Nanobody variants against ribosome hibernation promoting factor

The target is ribosome hibernation promoting factor from Burkholderiales.

Target sequence: MNLKISGHHLELTPSLREFVVNKLERVLRHFDQLIGAEVILSVDKTKEKTGRQIASITVYLKGKEIFVEKCDENMYAAIDKLIDMLDRKVMQYKDKVQDHGREALKHQQPPEAEPLQ

Starting nanobody, numbered sequentially along the chain: QVQLQESGGGLVQAGGSLRLSCAASGGTSSLYYMGWFRQAPGKEREFVAASYWRVSYTYYADSVRGRFTISRDNAKNTVYLEMNSLKPEDTAVYYCAAVRRLRGTSDNEGNYDFWGQGTQVTVSS

In silico complex, binder last:
């Protein structure tokens, strides 16, 4: 899987990069259909302290994207929340793929609020 | 049981190049990442480079960044270390290692579960 990690208004250290990679690897162990991912780690000092550290990910599947964004006062906590939500959305997609014989190839946008149908 | 076999070591002149290989066998689908370490005579073993198995992420020790390249061939269960612009201080036994249990960072030798026997690299001036 191709991974791109970018930092906005923060130092993207090797330790922080590897923390993201290690968390993502746990998702990949039970779901191997991810083609790629783009992670953006940001600091926005104009926000309240509890929302200043922002982590977002766009993951690419065949014919679909999933987008998740989380914030916290601690970047490692924001990443943990991000990966937990990604794992839930990936599990939801996996369940739909197993039912796919009747609804194949339906394109979906990566949503914050998803029910389909 | 994962087994690791290094090859490609030898004698090379300073400024030269060498390519090491590490073939993995036995349960390799459970690995998270593989790395290279090296130990010079009378020194502690040190980290060289690591590559993740499923994700396009690599990490290098400062002393080799820009000169060494780690890569993988998942179909052959093999990790490579291309060493360019070799210096006498690169002389060491090079060990391949692999991780099954994901914890900490890839530059910590204590995180690695499996180790090869090592291959000698000697860089002459």

All structures are predicted, and each outcome comes from comparing computed interface scores, not from measurement.

The starting binder is the first reference. The first replacement is L to F at position 102 in CDR3, where leucine rests against target N22 and makes a backbone hydrogen bond to R26. The variant ranks lower. Phenylalanine reaches target F19 and N22, but the R26 bond disappears, as do bonds from binder G104 to target N22 and binder S56 to target L3. The ring may shift the loops, costing more than new backbone bonds to target E25 return.

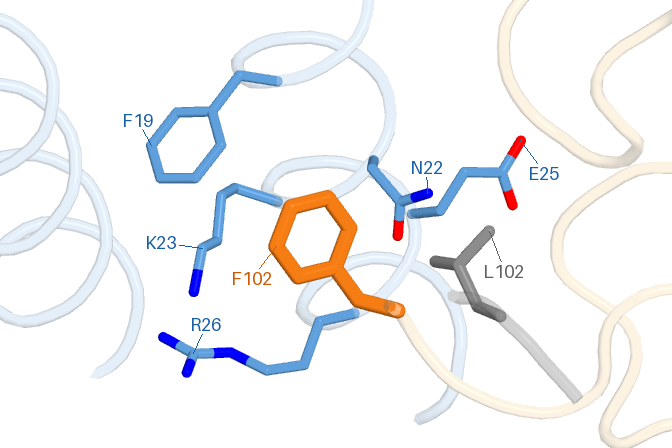
L to F at position 102, with the old side chain gray, the new one orange, and target residues including F19, N22 and R26 blue. In every panel, a dashed line is a polar contact in that particular model; a bond that most other predictions lack is treated as absent in the text.

Next come V to K at position 55 in CDR2 and T to Q at position 105 in CDR3. Valine touches target L3, V21 and E25, and threonine touches E18. The pair is predicted to be very damaging, and no reliable binding arrangement emerges. A charge among nonpolar residues is a plausible cause, though the two effects cannot be separated.

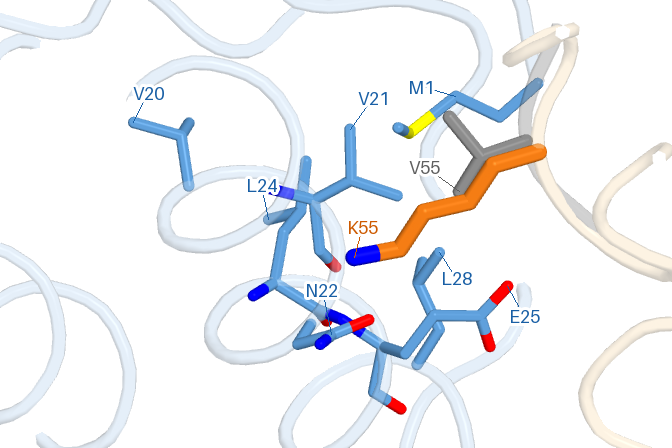
V to K at position 55, overlaid on the reference pose near target V21, L24 and E25.

Another variant combines S to Y at position 30 in CDR1 with Y to V at position 52 in CDR2. Serine only grazes target R29, whereas tyrosine hydrogen-bonds to target E18 and N22 and lies against V21, N22 and E25. This comes out far behind, with its placement uncertain. Valine lacks tyrosine's reach and hydroxyl, but added bulk at position 30 could also contribute.

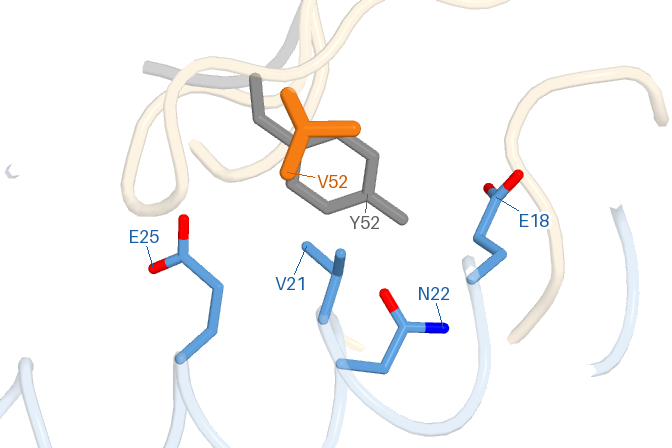
Y to V at position 52, overlaid on the reference pose near target E18, V21, N22 and E25.

Y to F at position 32 in CDR1 accompanies Y to W at position 57 in CDR2. The former tyrosine contacts target E25 and R29, the latter R17, E18 and V21. The variant is far inferior by the score and yields no dependable complex. Lost hydroxyls or a poorly fitting larger ring might explain this.

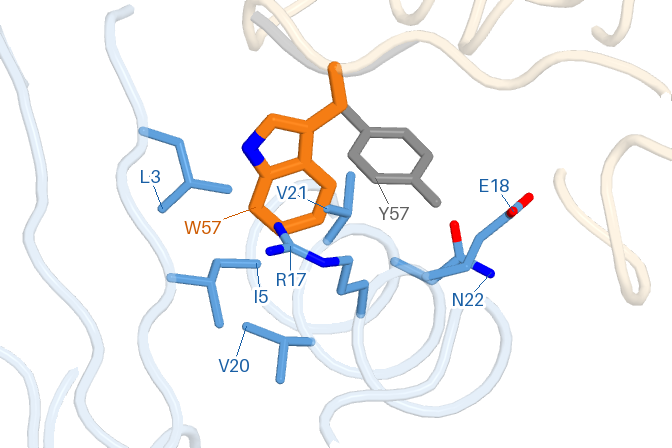
Y to W at position 57, overlaid on the reference pose near target R17, E18 and V21.

Two CDR2 neighbors change together, R to H at position 54 and V to Y at position 55. Arginine pairs its backbone with that of target M1, touches L28 and lies near the similarly charged R29. Valine sits on target L3, V21 and E25. The combination is expected to hurt greatly. Its contacts cannot be trusted, but tyrosine may be too large for valine's space, or histidine too short to replace arginine.

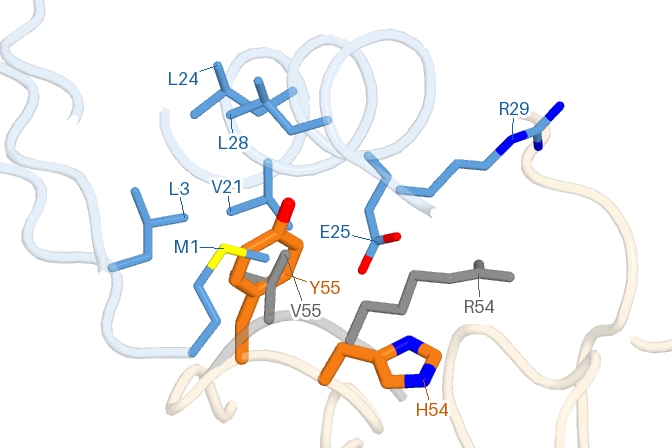
R to H at position 54 and V to Y at position 55, with target M1, L3, V21, E25 and L28.

S to K at position 106 alters a CDR3 residue that hydrogen-bonds to target E18 through both backbone and side chain. The variant ranks far lower and has no well-defined pose. Although lysine complements glutamate in charge, this spot probably depends on the short reach of serine's hydroxyl.

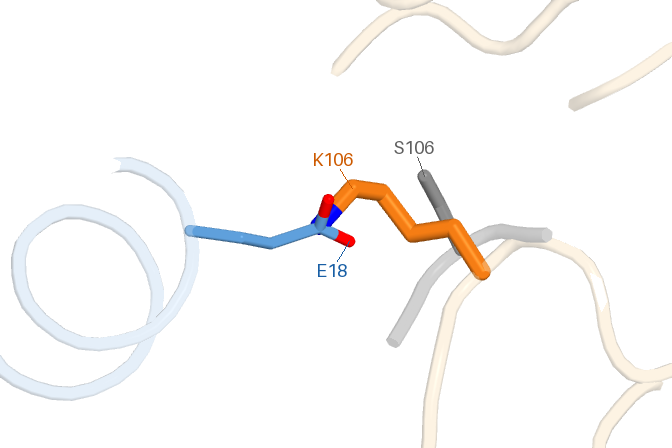
S to K at position 106, overlaid on the reference pose beside target E18.

T to H at position 105 replaces the threonine lying against target E18. This comes out ahead in the prediction and becomes the reference. Histidine touches target S15 as well as E18, while binder R54 gains a backbone bond to target E25 and packing against E25 and R29. The benefit may therefore be partly local and partly a resettling of CDR2.

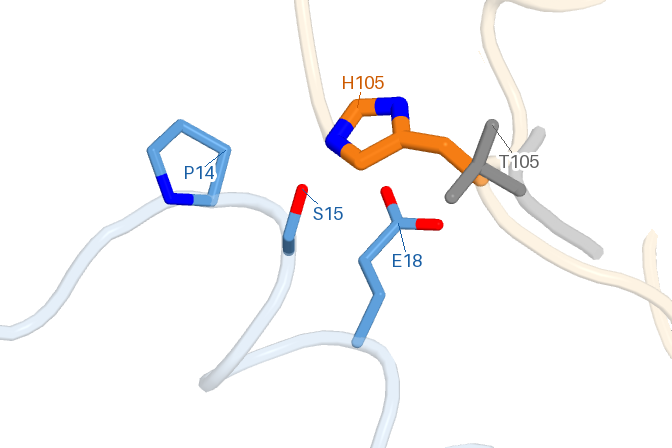
T to H at position 105, with target P14, S15 and E18.

On this background, W to T at position 53 in CDR2 joins S to K at position 106. Tryptophan makes a backbone bond to target E25, and serine bonds to E18. The result is far inferior by the score, without a credible docking arrangement. The lysine was already very damaging alone, so little can be learned about threonine.

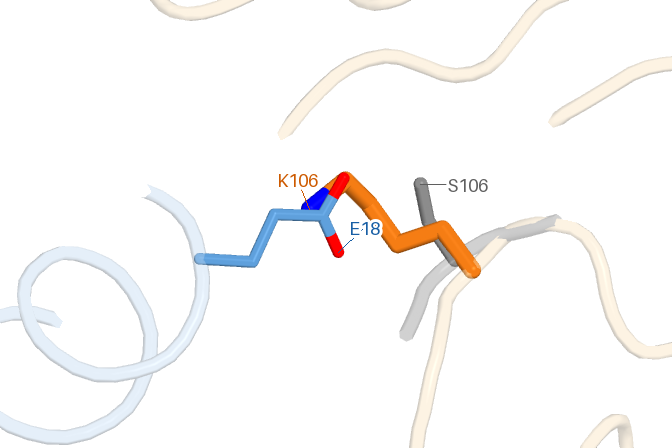
S to K at position 106, superimposed on the reference pose next to target E18.

R to Y at position 54 is paired with H to K at position 105. In the reference, arginine forms a salt bridge with target E25, makes backbone bonds to M1 and E25, and touches L28 and R29. Histidine touches target S15 and E18. The pair is expected to hurt. Tyrosine keeps those backbone bonds and adds hydrogen bonds to the backbone of target L28 and F31, while lysine bonds to S15 but leaves E18. Binder L31 gains a bond to target R29, and binder Y32 loses one. The missing salt bridge may outweigh the gains, although neither replacement is tested alone.

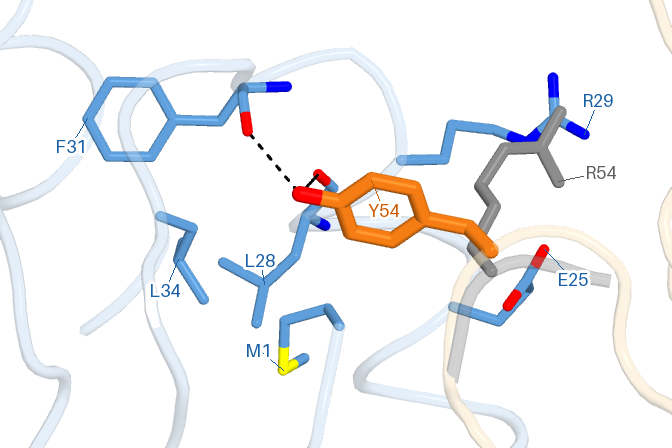
R to Y at position 54, with target M1, E25, L28, R29 and F31.

Y to K at position 52 changes the tyrosine that bonds to target E18 and N22 and covers V21 and E25. It is predicted to be severely damaging, leaving the binder without a reliable placement. Together with the earlier valine variant, this suggests a need for the ring and its hydroxyl, which a positive charge does not meet even between glutamates.

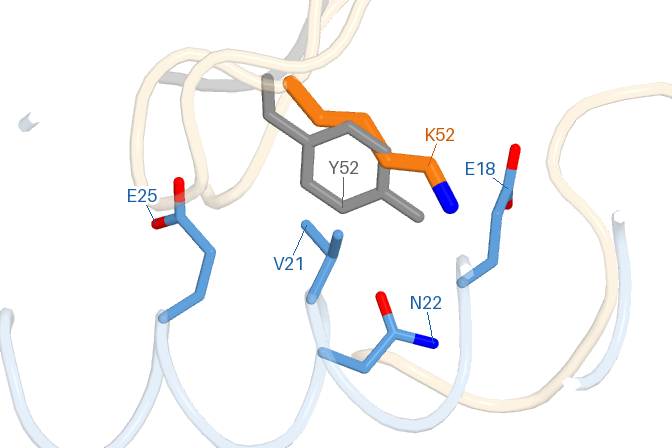
Y to K at position 52, overlaid on the reference pose near target E18, V21, N22 and E25.

Y to F at position 59 in CDR2 comes with H to T at position 105, restoring the original threonine. Tyrosine rests on target P14, and histidine on S15 and E18. The variant ranks higher and becomes the reference. Phenylalanine retains target P14, and threonine touches S15. Only position 59 now differs from the start, so phenylalanine is favored in that background. The contacts do not show why, though packing against proline should need no hydroxyl.

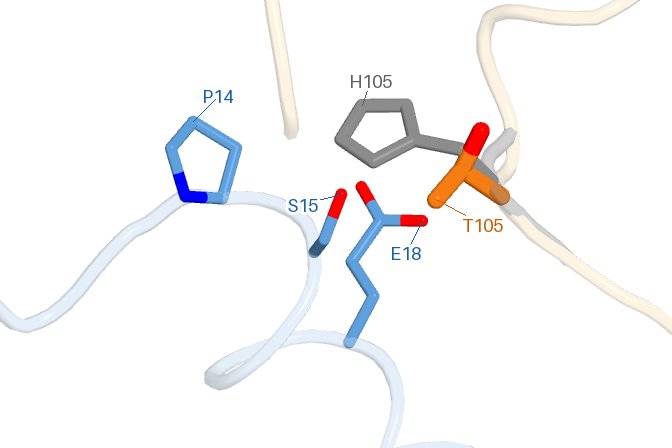
H to T at position 105, with target P14, S15 and E18.

The next replacements are Y to N at position 33 in CDR1 and G to P at position 104 in CDR3. Tyrosine just brushes target N22, while glycine makes a backbone bond to it. This variant falls far behind in the prediction. Asparagine has no consistent target contact, and proline only skims target E18 and N22. Binder R103 picks up a bond to target N22, binder F59 moves from target P14 to E18, and binder Y57 loses its packing there. Proline, rigid and lacking an amide hydrogen, may distort the loop, but position 33 could share responsibility.

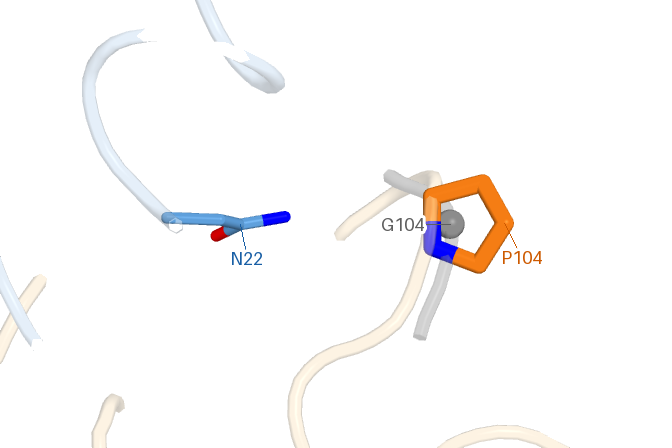
G to P at position 104, with target N22.

V to I at position 55 is combined with Y to W at position 57. Valine nestles among target L3, V21, L24 and E25. Tyrosine lies along target R17, E18 and V21 and hydrogen-bonds to E18. The variant ranks far lower, with no trustworthy interface. Both side chains grow, so crowding is plausible, but neither variant with this tryptophan isolates its effect.

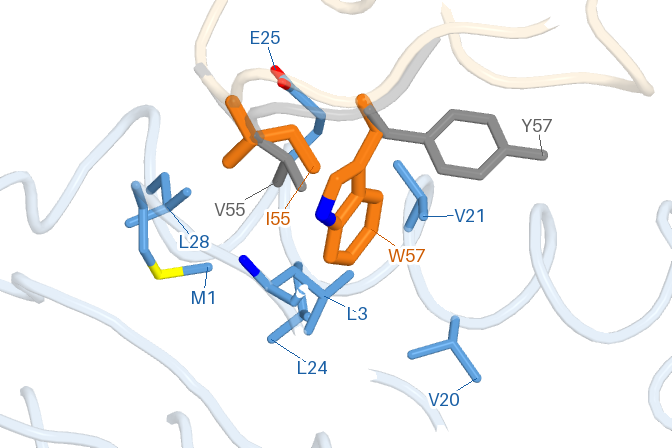
V to I at position 55 and Y to W at position 57, overlaid on the reference pose near target L3, V21, L24 and E25.

L to A at position 102 shortens a residue that now lies against target N22 and R26, with a backbone bond to R26. This is expected to hurt badly, and the pose becomes uncertain. Since phenylalanine also ranked lower, leucine's size and shape appear well matched to this spot.

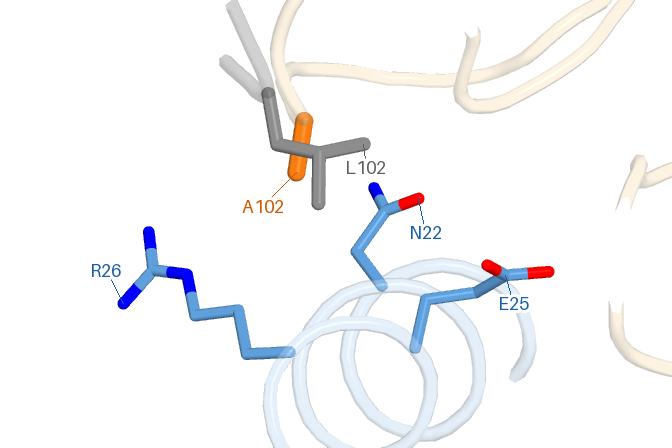
L to A at position 102, with target N22, E25 and R26.

R to W at position 54 is tried with G to L at position 104. Arginine holds its salt bridge to target E25 and contacts M1, L28 and R29, while glycine bonds to target N22. The pair is far inferior by the score and gives no convincing complex. Losing the charge, crowding the CDR3 backbone, or both could be responsible.

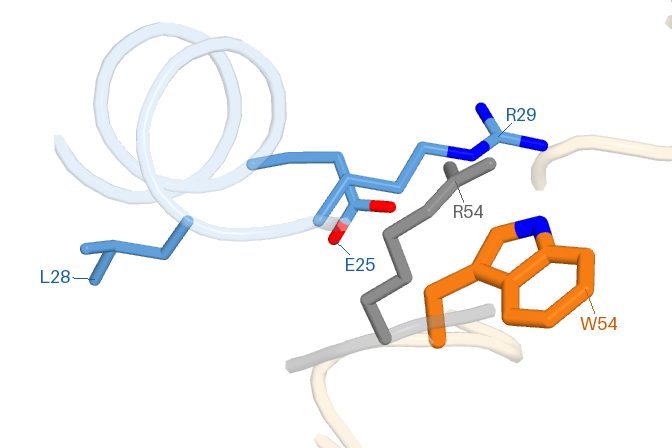
R to W at position 54, with target E25, L28 and R29.

W to R at position 53 is paired with F to Y at position 59, restoring the original tyrosine. Tryptophan bonds through its backbone to target E25, and phenylalanine touches P14. The combination is predicted to be advantageous and becomes the reference. Both new residues keep the same contacts, which leaves the gain unexplained. Longer-range attraction between arginine and the target's glutamates is one possibility.

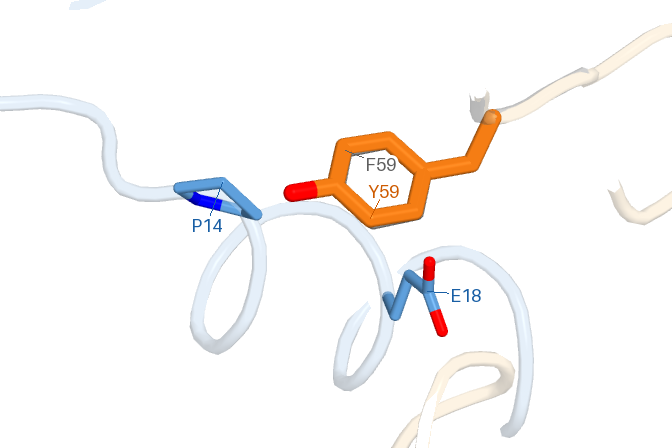
F to Y at position 59, with target P14 and E18.

This reference is the best design overall: QVQLQESGGGLVQAGGSLRLSCAASGGTSSLYYMGWFRQAPGKEREFVAASYRRVSYTYYADSVRGRFTISRDNAKNTVYLEMNSLKPEDTAVYYCAAVRRLRGTSDNEGNYDFWGQGTQVTVSS

It ranks far higher than the start and has a confidently predicted interface. Because positions 59 and 105 have reverted, W to R at position 53 is the only net replacement and accounts for that computed advantage. Arginine 53 together with phenylalanine 59 or histidine 105 remains untested.

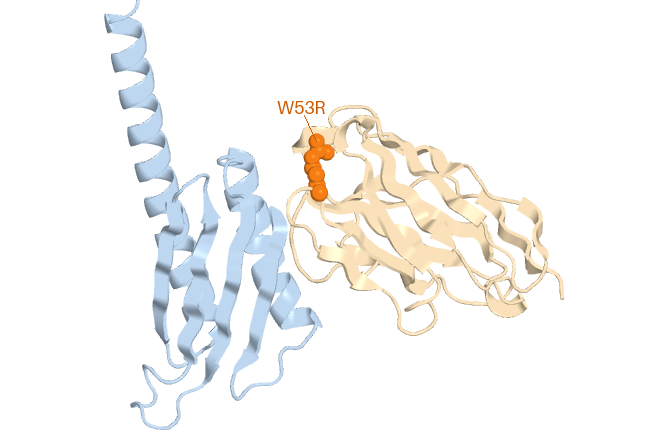
The final complex, with the target pale blue, the binder pale orange, and the side chain that differs from the start as orange spheres.

The predictions favor a binder that covers the target's helical face from P14 to R29, while the backbones of binder R54 and S56 pair with target M1 on the neighboring strand. In CDR2, they favor tyrosine at 52 to bond with target E18 and N22, compact valine at 55 against target L3, V21 and L24, and tyrosine at 57. They also favor arginine at 53 and 54, the latter bridging to target E25. Binder Y32 meets target R29, and either phenylalanine or tyrosine at 59 covers target P14. The preferences at binder positions 32, 54, 55 and 57 rest only on paired replacements.

In CDR3, the predictions favor leucine at 102, serine at 106 for target E18, and probably glycine at 104, while 105 accepts threonine or histidine. They argue against lysine at 52 or 106 despite the nearby glutamates, against resizing leucine 102 and, less certainly, against added bulk at 55, 57 or 104.